Researcher: The target is TPR repeat-containing protein 04 from Orientia tsutsugamushi: MLTDKYFNKGNSFFKLRKYQEAIKNYDVAIKCNPDSAEAYMNKGASLNELGRQQEAMESCNMAIKYDSDNVCAYQLANELAKKLKKSNLRIIN

The starting nanobody is: EVQLVESGGGLVQPGGSLTLSCAASGSITSNSIMAWYRQAPGKKRELVAGIRRNGPFYYADSVKGRFTISRDNAKNSVYLQMNSLRAEDTAVYYCAVSNSRVTGSQHWGQGTLVTVSS

Predicted structure:
């Protein structure tokens, strides 16, 4: 299945800390299956590692939408909410 | 290979209290996340509370101030203290453990029934 192929390839890049390459593969997996909570979750984790926190939060919310049983997505969303609150305070200028 | 054993469910009157316990066996990592979910009849399963080794990170709005999640890392156990119970808290409660902060490592207990009724 094409979705699993690109999801697994994304996971391989994630383990190598090649987060941009991981995201590219997770995006292909999502294109093949737009309901893939697992791909959204791992994309969000990759974006967080790159410091792209708003994009990471959007991806986490999609992961929760398609699988509310994934506690990891809630934990990451909590972490990102704290980071985004701190960033918003700095942007007040 | 991770096994979860829940206990502490039962029948309780509105306003009462229960403590749910869950013991995890097998390989539990230092990055583990433990959680309680519940599923009421005819409803989707929902996350009630979640906890890392260093403390809670989530409570559902419907339980805030009434429920407390805690864990004993030495025993690989997670607890849910449920106070001021209401009829809408009636559900099967499930323990869950994730050994990874990414998908693919979440394990579930068999559930314990909590009934809040007069």
């Amino acid at each position: 299945m094409l979705t699993d192929k690109y999801f697994n390839k994304g996971n391989s890049f994630f383990k190598l800390r090649k987060y941009q390459e991981a995201i590219k593969n997770y995006d292909v997996a999502i294109k093949c299956n737009p309901d893939s909570a697992e791909a959204y979750m791992n994309k969000g984790a990759s974006l967080n590692e790159l410091g792209r926190q708003q994009e990471a939060m959007e991806s986490c919310n999609m992961a929760i939408k398609y699988d509310s049983d994934n506690v990891c997505a809630y934990q990451l969303a909590n972490e990102l909410a704290k980071k985004l609150k701190k960033s918003n305070l700095r942007i007040i200028n | 290979e991770v096994q979860l054993v829940e206990s502490g469910g039962g029948l309780v009157q509105p306003g009462g209290s229960l403590t749910l316990s869950c013991a995890a066996s097998g390989s539990i990592t230092s990055n583990s996340i433990m959680a309680w979910y519940r599923q009421a009849p005819g409803k989707k399963r929902e996350l009630v509370a979640g906890i890392r080794r260093n403390g809670p990170f989530y409570y559902a709005d419907s339980v805030k101030g009434r429920f407390t999640i805690s864990r004993d890392n030495a025993k690989n156990s997670v607890y849910l203290q449920m106070n001021s119970l209401r009829a809408e808290d009636t559900a099967v409660y499930y323990c869950a453990v994730s050994n990874s902060r990414v998908t693919g490592s979440q394990h579930w207990g068999q559930g314990t029934l909590v009934t809040v009724s007069s």

How does it sit?

Modeller: All structures and outcomes here are computed, not measured. Numbering is sequential along each chain. The binder's I33, L47, F57 and Y58 cover a target helix bearing V71, C72, Y74, Q75 and N78. Framework residues Y37 and R45 meet the target loop at D69, while CDR3 reaches target F14 and N42.

Researcher: Are the CDR3 swaps S100->M/Q106->W likely to make the binder stickier?

Modeller: S100 grazes target C72, and Q106 hydrogen-bonds to the target backbone at D69 and V71. Predicted binding is about unchanged, so the start remains the baseline. M100 meets target F14 and W106 covers V71 and C72, perhaps just repaying the lost hydrogen bonds.

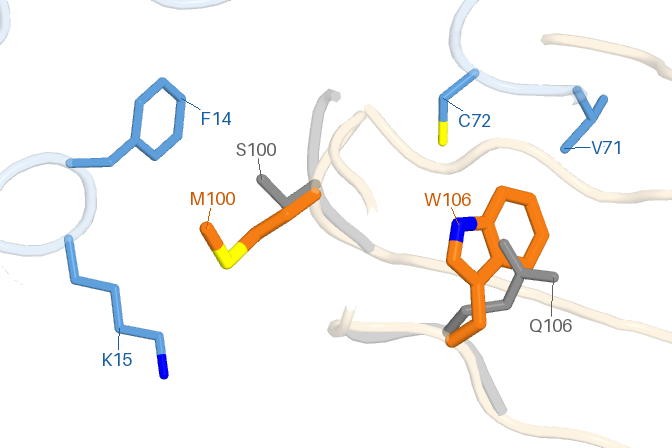
S100->M/Q106->W overlaid on the new pose, with old side chains gray, new ones orange and target F14, V71 and C72 blue. Dashes in these pictures mark polar contacts in a single prediction; some don't hold up in repeat predictions, and the text doesn't count them.

Researcher: Is the binder worse after F57->N/R101->E?

Modeller: F57, in CDR2, lies across target V71, Y74, Q75 and N78, while R101, in CDR3, brushes target M41, C72, Q75 and E79. Yes, it is predicted to bind far worse. No reliable pose emerges; losing the ring or placing an acid near target E79 could be responsible.

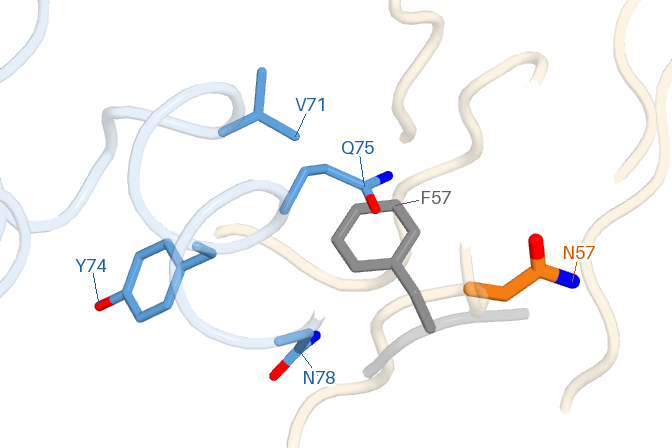
F57->N beside target V71, Y74, Q75 and N78.

Researcher: Does R52->I/V102->I disrupt association?

Modeller: R52, in CDR2, touches target Q75 near the positive K82, and V102, in CDR3, touches target F14. No, modelled association improves, making this the baseline. I52 only skims target Q75, while I102 reaches target F14 and N42. Relieved charge repulsion, extra packing or both may help.

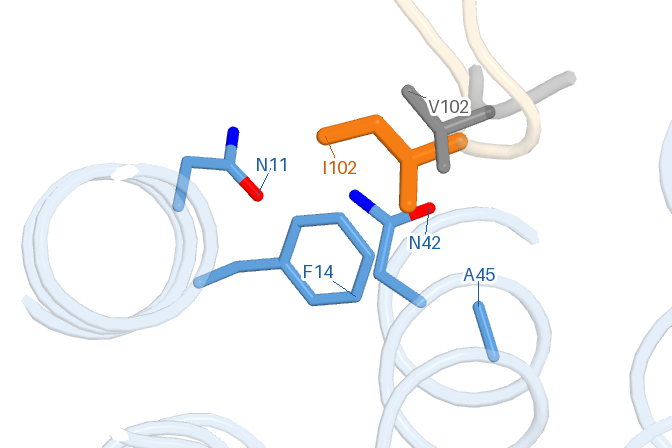
V102->I beside target F14, N42 and A45.

Researcher: Does binding rise after S100->R/I102->F?

Modeller: S100 skims target C72, and I102 rests against target F14 and N42. No, predicted binding falls sharply. Two larger side chains may crowd CDR3, but there is no dependable pose to show it.

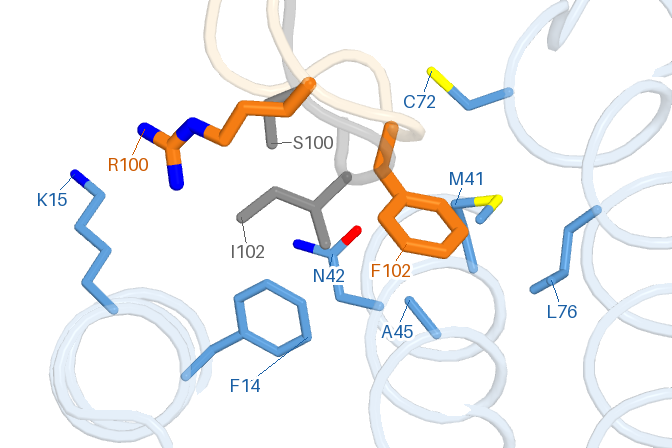
S100->R/I102->F laid onto the earlier pose, near target F14, N42 and C72.

Researcher: What does I102->W do to affinity?

Modeller: This replaces the same isoleucine against target F14 and N42. Computed affinity stays about level, so I102 remains. W102 contacts target F14 and A45, suggesting that a large ring fits here without a net benefit.

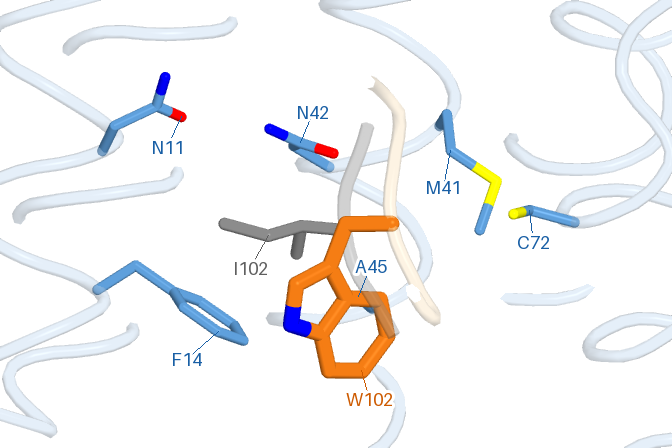
I102->W beside target F14, N42 and A45.

Researcher: Is N31->D/S98->V likely to make it stickier?

Modeller: N31, in CDR1, has no lasting target contact, and S98, in CDR3, just reaches target C72. Yes, it is predicted to be stickier, and both swaps join the baseline. V98 packs against target C72, while D31 still has no steady partner. Valine plausibly suits that nonpolar cysteine, though neither swap is tested alone.

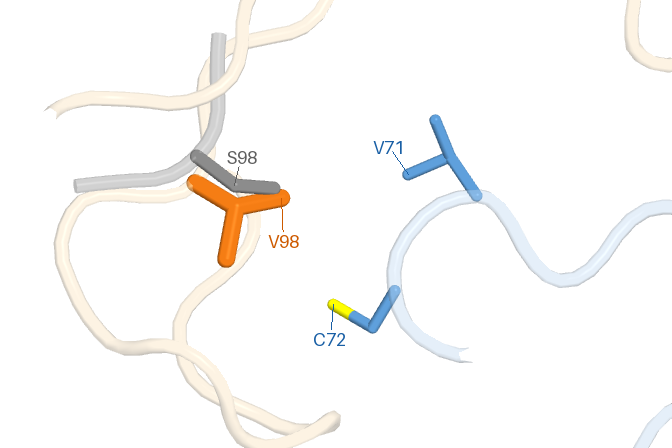
S98->V beside target V71 and C72.

Researcher: Is A35->I/Y58->F a worse binder than that baseline?

Modeller: A35, in CDR1, grazes target V71, and Y58, in CDR2, leans on target Y74. Yes, modelled binding is much worse. I35 and F58 pack against those same partners, but Y37 and L47 lose contacts with target D69, and V98 leaves target C72. Added bulk at 35 may wedge the surfaces apart, or the missing hydroxyl may matter.

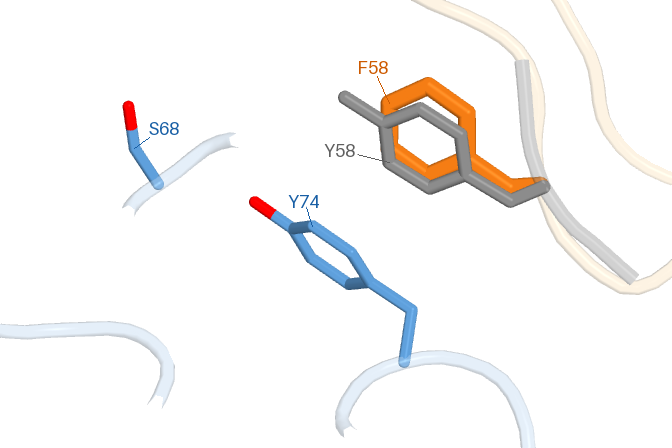
Y58->F beside target S68 and Y74.

Researcher: Does F57->R/V98->L disrupt association?

Modeller: F57 spans the target helix from V71 to N78, and V98 touches target C72. Yes, predicted association is severely disrupted, with no trustworthy pose. A flexible, charged chain may replace the ring poorly, and leucine may be too long at 98.

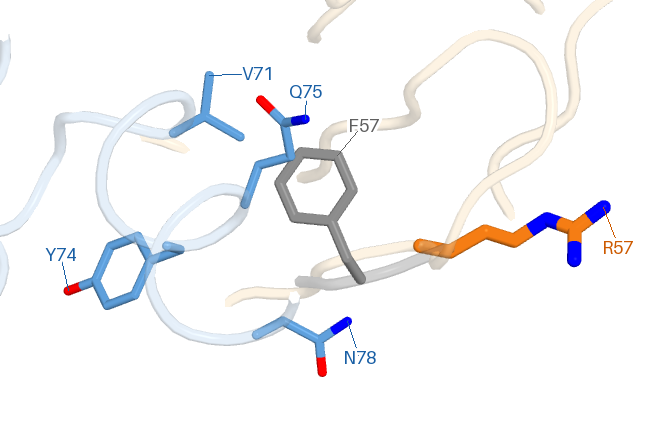
F57->R beside target V71, Y74, Q75 and N78.

Researcher: Does binding rise with F57->Q alone?

Modeller: That removes only the ring lying on target V71, Y74, Q75 and N78. No, computed binding drops steeply. Q57 holds no stable contact, and R101 loses its hydrogen bond to target Q75. This single swap points to the ring as an anchor.

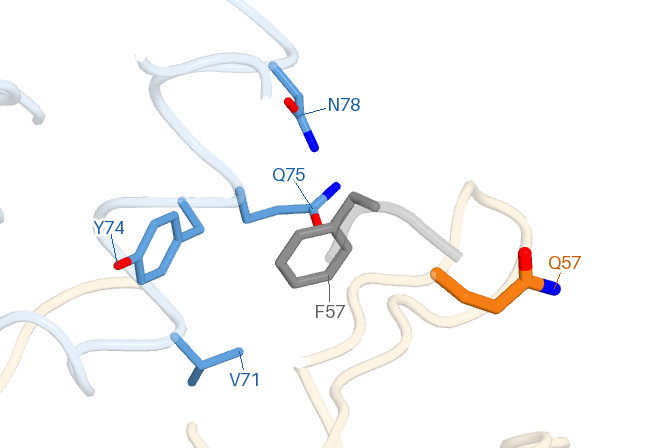
F57->Q beside target V71, Y74, Q75 and N78.

Researcher: What does F57->H/T103->I do to affinity?

Modeller: F57 covers that same patch, while T103, in CDR3, touches target E38 and bonds through its backbone to target N42. Predicted affinity is greatly reduced. Yet H57 contacts all four helix partners, and I103 adds target M41. The contacts hardly explain the loss, though burying a more polar ring could be costly.

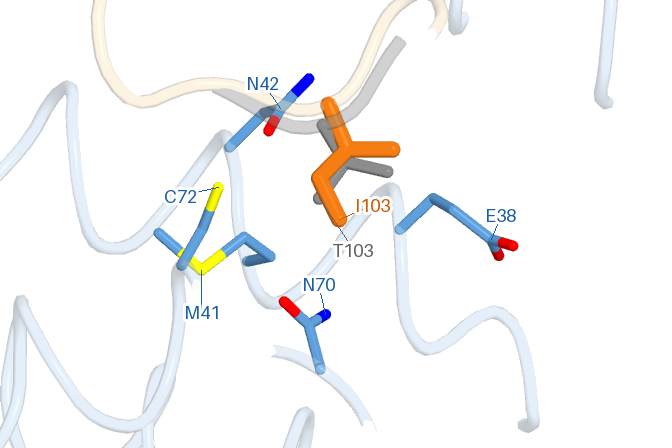
T103->I beside target E38, M41 and N42.

Researcher: Is Y58->I likely to make it stickier?

Modeller: Y58 rests on target Y74. No, it is expected to be less sticky. I58 keeps that contact, but R101 no longer hydrogen-bonds to target Q75. Tyrosine's shape or hydroxyl may suit this spot better than a branched chain does.

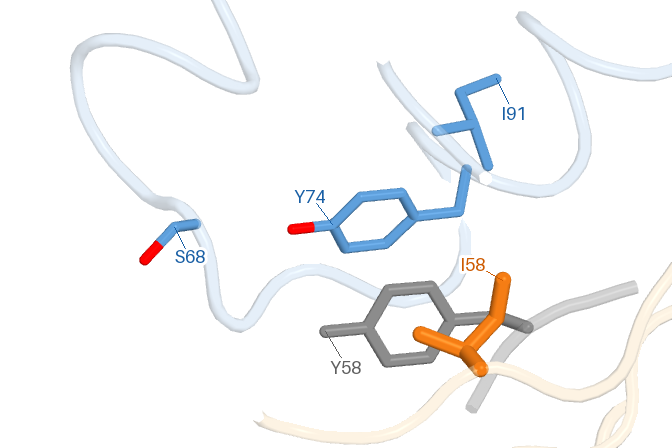
Y58->I beside target S68, Y74 and I91.

Researcher: Is the binder worse after G50->R?

Modeller: G50, in CDR2, lightly touches target V71. Yes, predicted binding is far worse, and no convincing pose forms. Glycine has no side chain, so there is probably little room for arginine's bulk and charge.

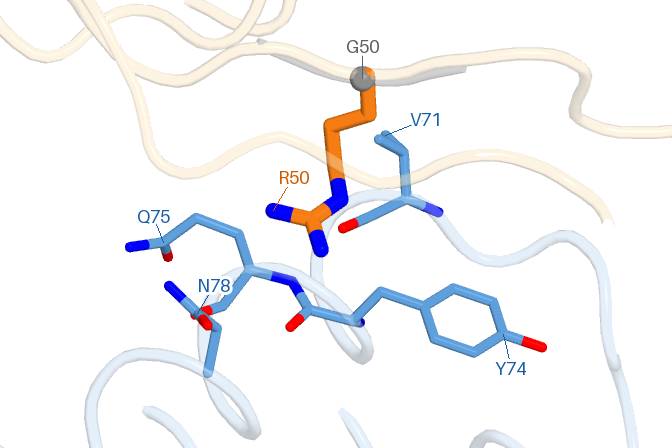
G50->R laid onto the earlier pose, near target V71, Y74 and Q75.

Researcher: Does S100->D disrupt association?

Modeller: S100 makes only glancing contact with target C72. No, computed association is promoted, and this variant becomes the baseline. D100 has no steady target partner, but R101 gains packing on target M41 and C72, and the backbone bond to target N42 passes from T103 to I102. Aspartate may act indirectly by reshaping CDR3.

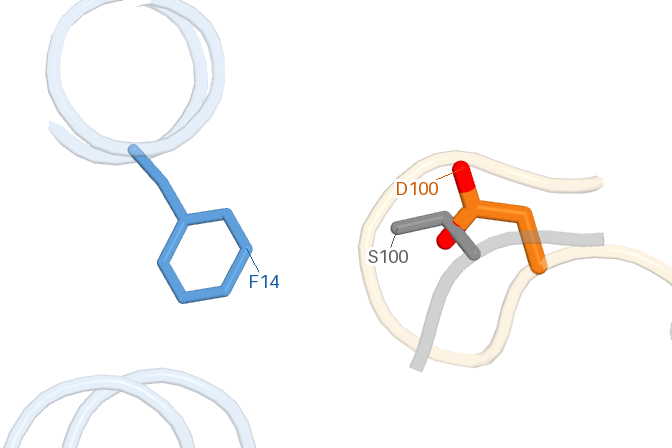
S100->D with target F14.

Researcher: Does binding rise after N54->S/Q106->F?

Modeller: N54, in CDR2, lacks a steady contact, and Q106 now only brushes target V71. No, predicted binding stays about flat, so neither swap is kept. S54 grazes target K82, F106 covers target V71 and C72, and framework K44 forms a salt bridge with target D69. The contacts leave the lack of gain unexplained.

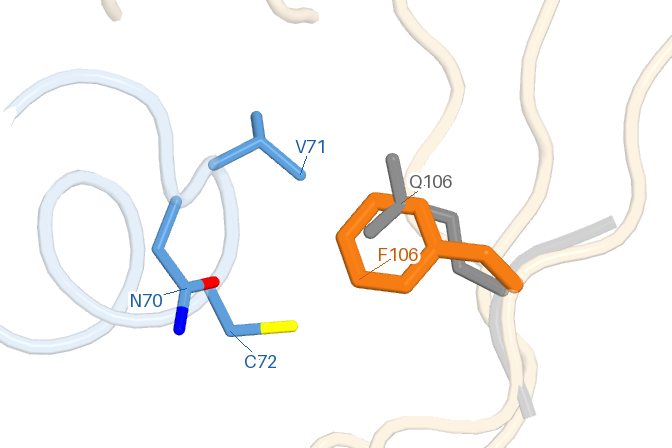
Q106->F beside target N70, V71 and C72.

Researcher: What does I33->W/N54->R do to affinity?

Modeller: I33, in CDR1, nestles against target V71, C72 and Q75, while N54 has no regular partner. Modelled affinity is reduced. W33 hydrogen-bonds to target Q75 but leaves V71, and R54 finds no steady contact. L47 also loses target D69 and V71, so the large ring may displace the framework.

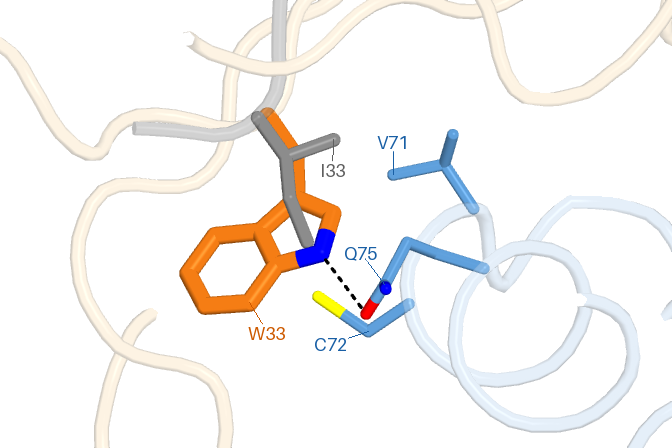
I33->W beside target V71, C72 and Q75.

Researcher: Is F57->L/I102->W likely to make it stickier?

Modeller: F57 has its four helix partners, and I102 touches target F14, N42 and A45. No, it is predicted to be much less sticky. L57 retains only target Q75, while W102 meets target F14, M41 and A45. Since I102->W alone is neutral on an earlier baseline, leucine is the likelier cause.

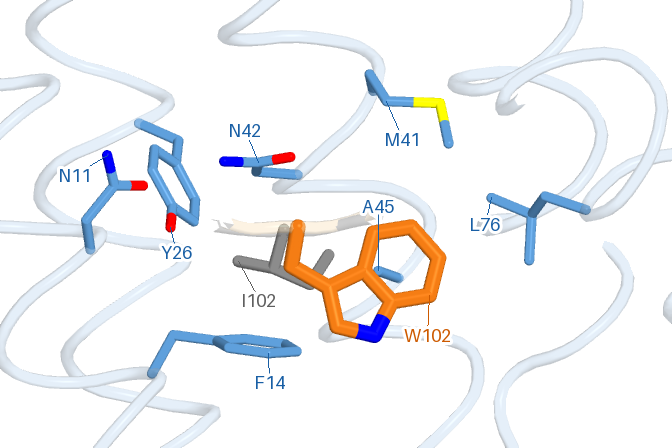
I102->W beside target F14, M41, N42 and A45.

Researcher: Which design is best overall?

Modeller: The one carrying N31->D/R52->I/S98->V/S100->D/V102->I. It is predicted to bind far better than the start, with a confidently modelled interface.

Its sequence is: EVQLVESGGGLVQPGGSLTLSCAASGSITSDSIMAWYRQAPGKKRELVAGIIRNGPFYYADSVKGRFTISRDNAKNSVYLQMNSLRAEDTAVYYCAVVNDRITGSQHWGQGTLVTVSS

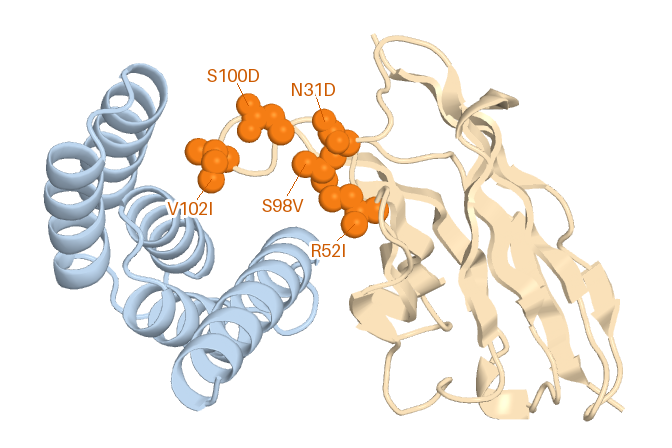
The final complex, with the target pale blue, the binder pale orange and side chains changed from the start as orange spheres.

Researcher: What does this target want from a binder?

Modeller: The predictions favor close, largely nonpolar packing along the target helix from V71 to N78. The binder's F57 stands out, since every variant replacing it fares far worse. Around it, they favor tyrosine at 58, isoleucine at 33 and 52, and valine at 98, though those last two arrive in paired swaps. Framework Y37 and L47 hold the target's D69 loop.

In CDR3, they favor aspartate at 100, arginine at 101 to hydrogen-bond with target Q75 and form a salt bridge with target E79, and a hydrophobic residue at 102 against target F14. They argue against arginine at 50 and, less certainly, extra bulk at 33 or 35 and positive charge near target K82. Aromatic rings at binder position 106 add contacts without an evident gain in predicted binding.